Our target was an NAD-binding protein from Bacteroidota, or possibly one domain of it.

Target sequence: MKYLIIGLGNFGKTLAEELIDKGHEVIGVDNNEHIVDNIKDRISLAYILDATERSSLKALPLDEIDCAIVAIGQSMDSSLRTVAALKELSVKRIYARALDETHQSILGAMNIEKIFIPECYAARIFAEKFSSDIKRR

The site was mostly helical. Met76, Asp77, Leu80, Arg81 and Ala84 formed one stretch, and Thr102, Ser105, Ile106, Ala109 and Met110 another, with Glu53 and Asn111 in loops. The binder was a 118-residue nanobody, numbered sequentially rather than by an antibody scheme.

Starting binder: QVQLVESGGGLVQAGGSLRLSCAASGSTFSLLFMGWYRQAPGKQRDFLAVIIPGGNTGYADSVKGRFTISRDNAKNTAYLQMNSLKVEDTAVYYCAAFDIRVPGGYYWGQGTQVTVSS

Predicted complex (target, then binder):
Amino acid sequence: MKYLIIGLGNFGKTLAEELIDKGHEVIGVDNNEHIVDNIKDRISLAYILDATERSSLKALPLDEIDCAIVAIGQSMDSSLRTVAALKELSVKRIYARALDETHQSILGAMNIEKIFIPECYAARIFAEKFSSDIKRR
Amino acid sequence: QVQLVESGGGLVQAGGSLRLSCAASGSTFSLLFMGWYRQAPGKQRDFLAVIIPGGNTGYADSVKGRFTISRDNAKNTAYLQMNSLKVEDTAVYYCAAFDIRVPGGYYWGQGTQVTVSS
Repeated sequence: MKYLIIGLGNFGKTLAEELIDKGHEVIGVDNNEHIVDNIKDRISLAYILDATERSSLKALPLDEIDCAIVAIGQSMDSSLRTVAALKELSVKRIYARALDETHQSILGAMNIEKIFIPECYAARIFAEKFSSDIKRR
Repeated sequence: QVQLVESGGGLVQAGGSLRLSCAASGSTFSLLFMGWYRQAPGKQRDFLAVIIPGGNTGYADSVKGRFTISRDNAKNTAYLQMNSLKVEDTAVYYCAAFDIRVPGGYYWGQGTQVTVSS
């Protein structure tokens, strides 16, 4: 499949690398040149752009994308503006990271079905692993 | 600059109902995300509900089924209908607006007190 990942911080970068390792194509986007430079050799294509601007997103091959993943982790404002721009450009499948439950509820109102809070998933996984390790000992 | 004024707060008996209003000015109201939050003494401000342009809504689990957010674009007003009120609903209720067209376009009202007595 071909993925567009917007926001290449720790979560977005790791997700991009894992999808590449599974044989998918990944287009990565971040407005920070240094972040893009650090990942560009690991993914299919990398762009430096402001994803909150509809005109910047038009430079991407959006008609070839199977799924867009909004992985912006530092700004609810930027996340919501990016989701709105992708919807205006008729991107069919949009998944989004949420910073907290407020952000999740707003994304839900925008009809984003796949919403995730990575820190919550990670904490749940660690708690289960810690419990299993204690029981084995 | 968006200005928000809440009204409709007061004292209400447990099990009762109350309707809050939020009058907005200074922007095109129909394009705003409108929301309601509350803050009990000594607690953090909690999200309750959001209504976006076009009318879709979202709710916090704690109020789902009891609270309803709505908007009247002709009156530039958002509403929060609160039913089956409990003592733990006692808080200052805040209206919020988000203008997705403006970076950092979040705005808050001054708040209205809701007190639920047993």

Every structure and every change in binding was predicted by computation, and none was confirmed by measurement. Each step put substitutions into the current lead, initially this starting binder.

We began with I100N/Y106H, and the predicted complex was far less stable. In the binder's CDR3, Ile100 had rested against the target's Leu80 and Arg81, while Tyr106 lay against Met76 and Asp77 and hydrogen-bonded to the Asp77 backbone. The variant could not be placed reliably, perhaps because both replacements offered less nonpolar surface.

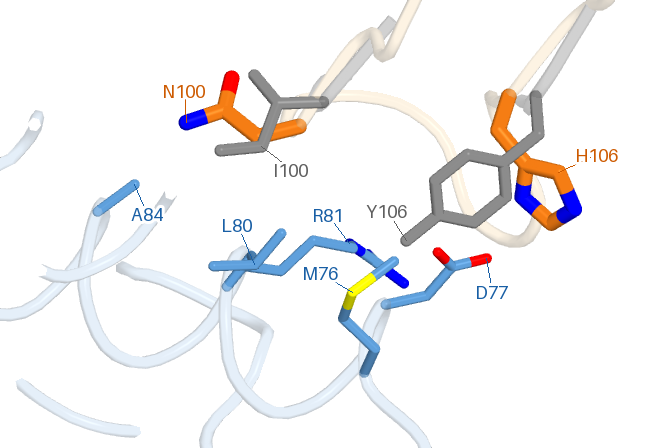
I100N/Y106H near the target's Met76, Asp77, Leu80 and Arg81, with old side chains gray, new ones orange and target residues blue. In every panel, a dashed line is a polar contact in that particular model; the text follows the consensus of the predictions, so the two can differ.

After G58Y/I100L/Y106L, the binder was predicted to hold on far more loosely than the current lead. Gly58, in CDR2, had only grazed the target's Ser105 and Ala109. Tyrosine added bulk there, and leucine at 106 had no hydroxyl to offer, but without a trustworthy pose either explanation was a guess.

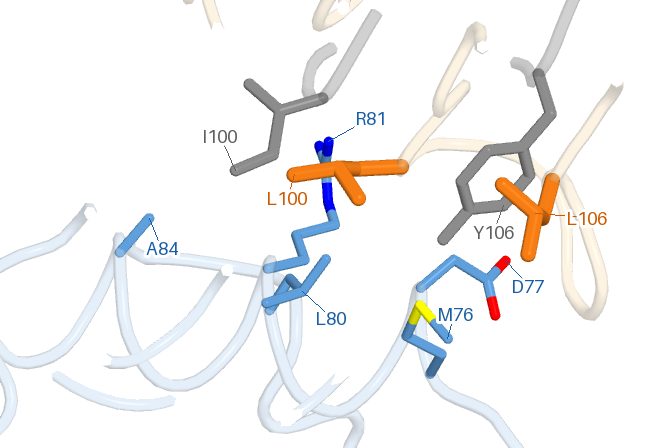
I100L/Y106L beside the target's Met76, Asp77, Leu80 and Arg81.

With F33L/G58P/F98G, engagement was expected to be severely impaired. Phe33, in CDR1, had covered the target's Ile106 and Met110, and Phe98, in CDR3, had met Asp77 and Leu80. No dependable pose emerged. Two rings disappeared together, and proline may also have strained CDR2.

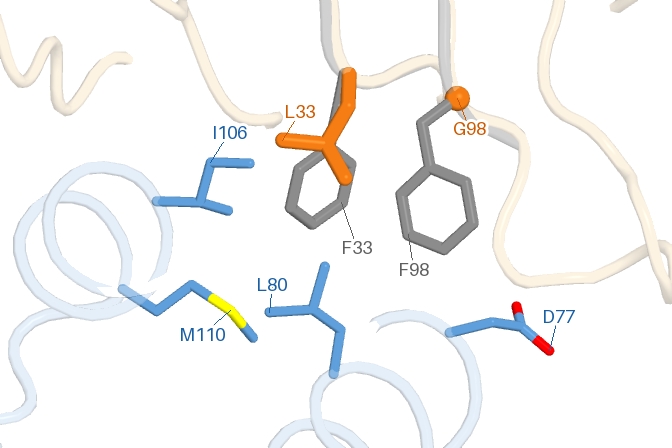
F33L/F98G laid onto the earlier pose, with the target's Asp77, Leu80, Ile106 and Met110.

The computed effect of F33L/P103L/Y106G was strongly unfavorable. Pro103, in CDR3, had leaned on the target's Arg81. Exchanging it while introducing a glycine plausibly loosened the loop, besides removing the binder's Tyr106 ring. Where this variant sat was uncertain.

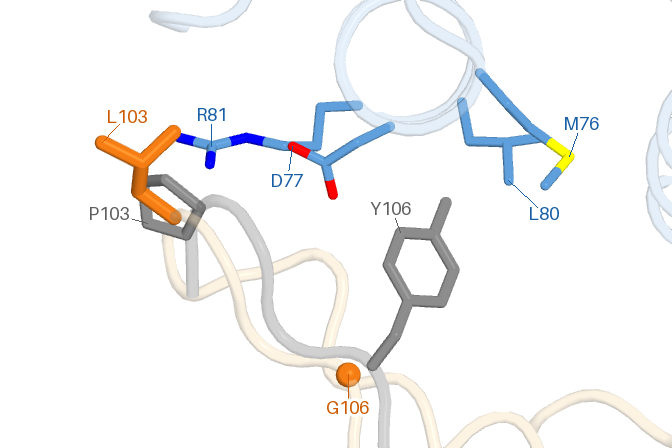
P103L/Y106G near the target's Met76, Asp77, Leu80 and Arg81.

Next came V50S/N56A/Y106S, which in the model seemed to hurt binding badly. In CDR2, Val50 had touched the target's Ile106, and Asn56 had hydrogen-bonded to Asn111 and the Ala109 backbone. Alanine's side chain cannot make such bonds, and the serines offered little packing surface, which may explain why no convincing pose was found.

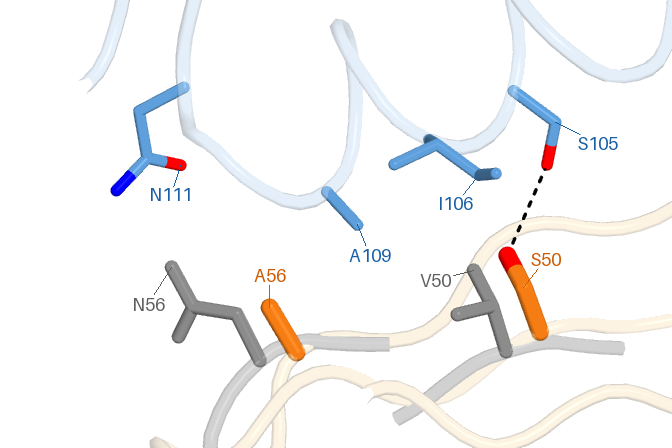
V50S/N56A near the target's Ser105, Ile106, Ala109 and Asn111.

For V50I/P103V, the model expected binding to fall sharply. Both positions stayed nonpolar, yet the pose became unreliable. Space beside the target's Ile106 may have been tight, or CDR3 may have needed proline's rigidity beside Arg81.

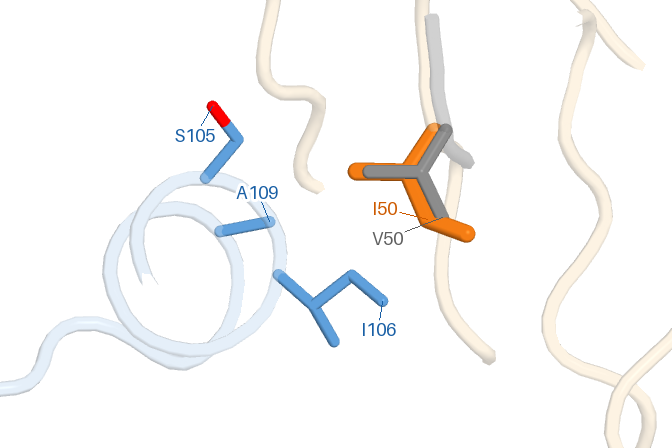
V50I beside the target's Ser105, Ile106 and Ala109.

Following F33W/I100E, the modelled complex was much less stable. Tryptophan enlarged the ring facing the target's Ile106 and Met110. Glutamate might in principle have paired with Arg81, but it also brought a charge toward the greasy Leu80. The placement was too uncertain to show either effect.

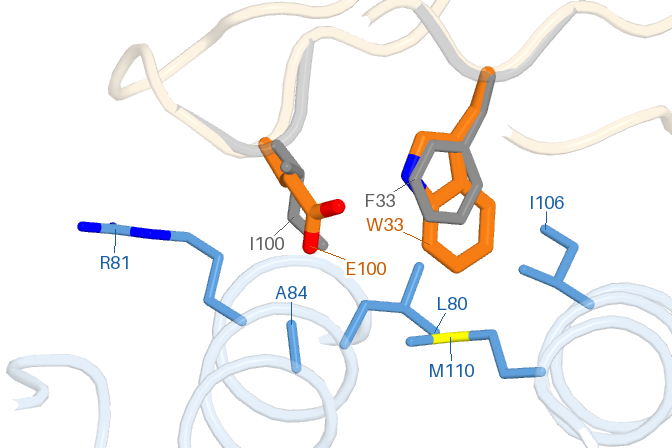
F33W/I100E laid onto the earlier pose, with the target's Leu80, Arg81, Ile106 and Met110.

After V50N/I52R/G58F, the predicted grip was far looser than the current lead's. Ile52, in CDR2, had sat against the target's Ala109 and Met110. Polar and charged side chains probably suited this nonpolar patch poorly, and position 58 gained a ring as well. No reliable pose resulted.

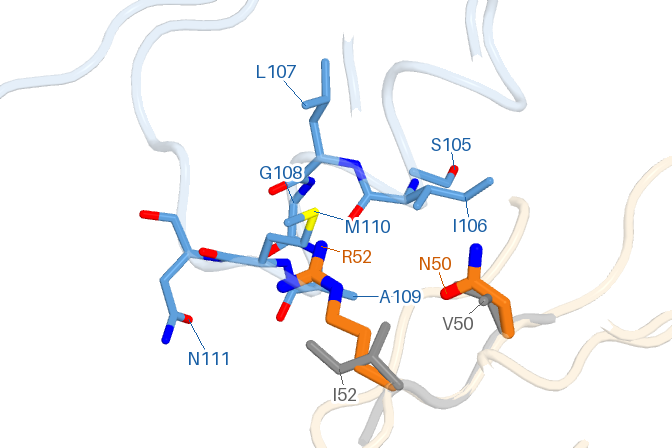
V50N/I52R laid onto the earlier pose, along the target's Ser105 to Asn111.

With I52F/G58L/G104S, engagement was predicted to be greatly impaired. Gly104, in CDR3, had just brushed the target's Asp77. All three residues grew, so crowding was a possibility, though the model could not settle on a placement.

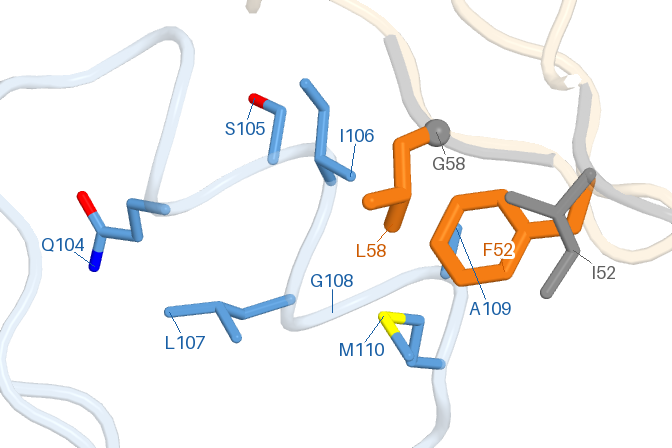
I52F/G58L laid onto the earlier pose, along the target's Gln104 to Met110.

The predicted effect of G58S/I100V was strongly unfavorable, and the pose was again in doubt. Valine shortened the side chain reaching the target's Leu80 and Arg81, and serine removed glycine's backbone freedom. The old contacts hardly explained so large a loss from such small changes, and the starting binder was still the current lead.

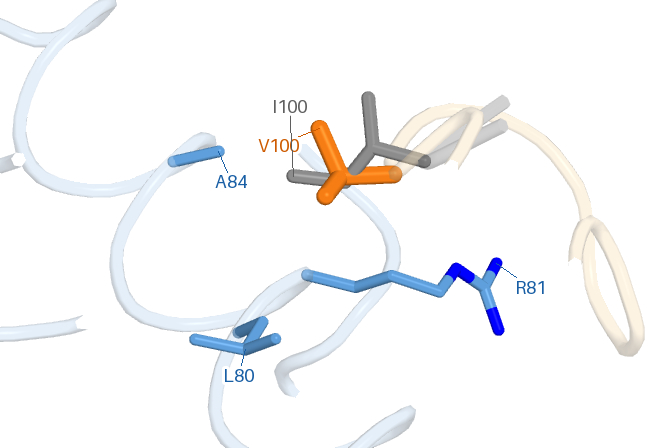
I100V beside the target's Leu80, Arg81 and Ala84.

Then came Y59G/V102K, which in the model seemed to help binding, and it became the current lead. Position 59, in CDR2, only grazed the target's Ser105 before and after. In CDR3, Val102 had brushed Asp77, and Lys102 brushed both Asp77 and Arg81. These faint contacts did not explain the gain. The loop may have settled differently, since in this design the backbones of Ile100 and Gly104 hydrogen-bonded to the target's Arg81 and Asp77, respectively.

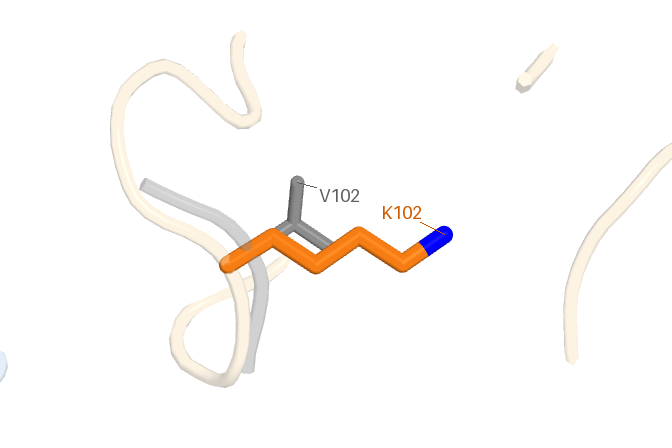
V102K, with no target residue close enough to be drawn.

For F33L/I52T/Y106R, the model expected binding to fall. The binder's Arg106 formed a salt bridge with the target's Asp77, replacing tyrosine's packing and hydrogen bond. But Leu33 made no steady contact, and Thr52 kept Ala109 while losing Met110. The Ile100 packing against Arg81 and the Gly104 bond to Asp77 also went. These losses apparently outweighed the new charge pair, and the variant was dropped.

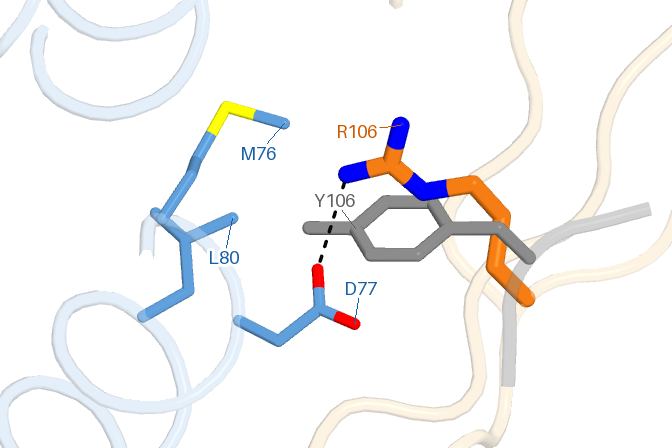
Y106R beside the target's Met76, Asp77 and Leu80.

Following F98L/I100L/Y106R, the predicted complex was more stable, and all three were carried forward. Arg106 again paired with the target's Asp77, and the Gly104 bond again vanished. Leu98 touched Asp77 and Leu80 more lightly than phenylalanine had. Leu100 gave up Ala84 but kept its packing against Leu80 and Arg81 and its backbone bond to Arg81. The salt bridge may have paid off here because the neighboring contacts largely survived, though no substitution was tested alone.

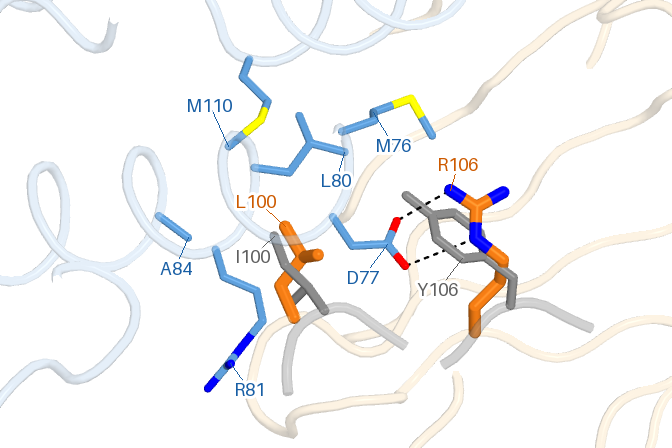
I100L/Y106R near the target's Asp77, Leu80, Arg81 and Met110.

After F33V/T57S/P103S, the binder was predicted to hold on far more loosely than the current lead. Val33 lost steady contact with the target's Ile106 and Met110, and Ser103 merely skimmed Arg81. Position 57, in CDR2, grazed Ala109 either way. New contacts from the binder's Phe47 to Glu101 and from Val50 to Ser105 suggested a shift that failed to compensate.

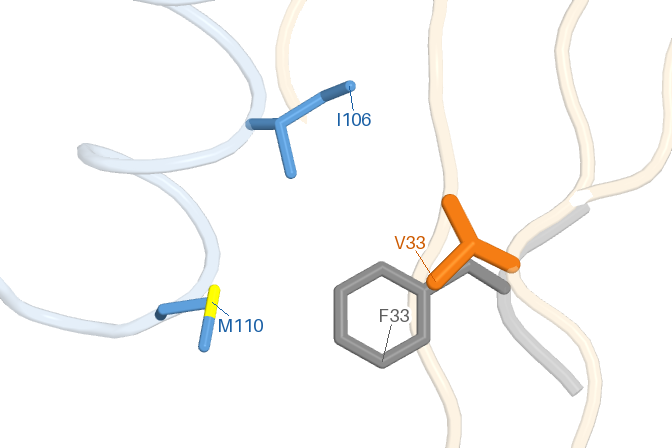
F33V facing the target's Ile106 and Met110.

With F33K/T57V/G59W, engagement was expected to be severely impaired, and no credible pose remained. Positions 57 and 59 had made only faint contacts, with the target's Ala109 and Ser105. A charge facing the nonpolar Ile106 and Met110 was one plausible cause, and tryptophan's bulk was another.

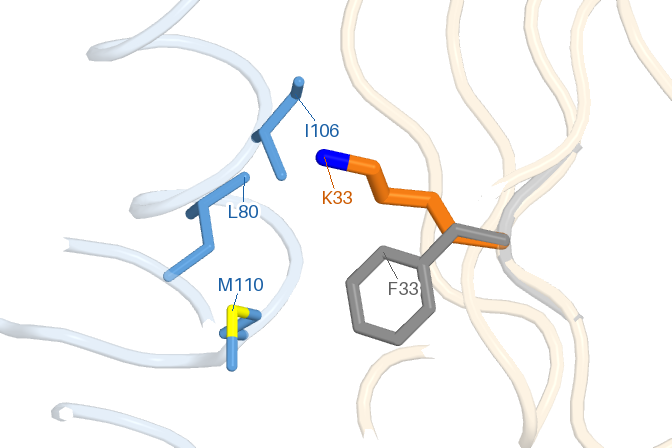
F33K laid onto the earlier pose, with the target's Leu80, Ile106 and Met110.

The computed effect of F33L/I52T was favorable, making this the current lead. Leu33 touched the target's Ile106 and Met110 only lightly, but Thr52 held both Ala109 and Met110. Meanwhile the binder's framework Phe47 gained Ile106, and Leu100 gained Met110, as though the smaller residues let their neighbors close in. Together with Y106R, this pair had lost earlier. The difference now was leucine at 98 and 100, so its value seemed to depend on CDR3.

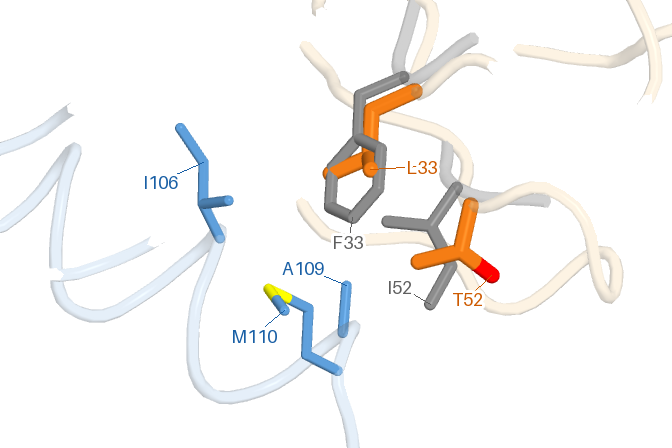
F33L/I52T against the target's Ile106, Ala109 and Met110.

Then came T52L/K102S/P103L, which in the model seemed to hurt binding badly. Leu52 still met the target's Ala109 and Met110, and Ser102 kept the backbone bond to Arg81 that Lys102 had by then acquired. However, Leu103 only skimmed the target's Thr52, Glu53 and Arg81, and Leu100 lost its packing against Arg81 and Met110. A new backbone bond from Gly59 to the target's Ser105 apparently could not offset this disturbance of CDR3.

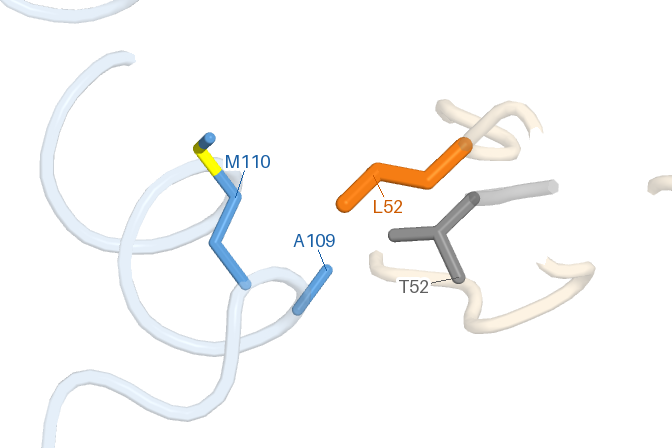
T52L beside the target's Ala109 and Met110.

The best design overall therefore carried F33L/I52T/Y59G/F98L/I100L/V102K/Y106R. It was predicted to bind far better than the starting binder, with a confidently modelled interface.

Final binder: QVQLVESGGGLVQAGGSLRLSCAASGSTFSLLLMGWYRQAPGKQRDFLAVITPGGNTGGADSVKGRFTISRDNAKNTAYLQMNSLKVEDTAVYYCAALDLRKPGGRYWGQGTQVTVSS

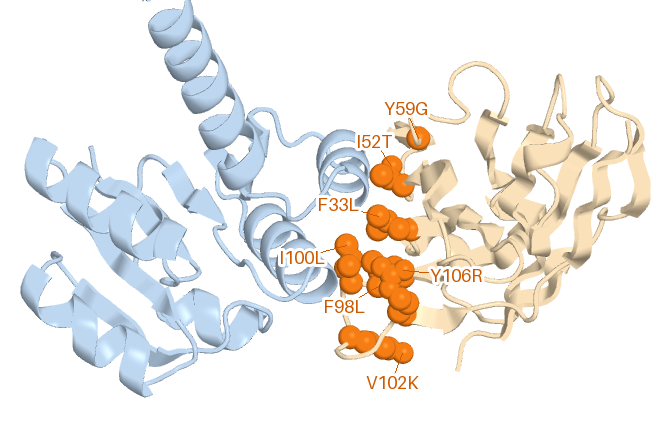
The final complex, with the target pale blue, the binder pale orange and the side chains that differ from the start as orange spheres.

So what did this target want? The predictions favored nonpolar coverage of both helical stretches, with polar anchors at the edges. Leucine at binder position 100 spanned the target's Leu80, Arg81, Ala84 and Met110, with Pro103 against Arg81 and the backbones of 100 and 102 bonded to it. Arginine at 106 supplied a positive charge for Asp77. On the other stretch, the aromatic Phe47 covered the target's Thr102, Ser105 and Ile106, the small Val50 met Ile106, and a compact threonine at 52 met Ala109 and Met110. The amide of Asn56 bonded to Asn111 and the Ala109 backbone.

The predictions argued against replacing the binder's Val50, Gly58 or Pro103, against large residues at 52, and against polar or charged side chains facing the nonpolar patches. Those warnings were tentative, because every substitution came with others. Above all, the predictions favored combinations that fitted together: the smaller residues at 33 and 52 helped only once leucines occupied 98 and 100.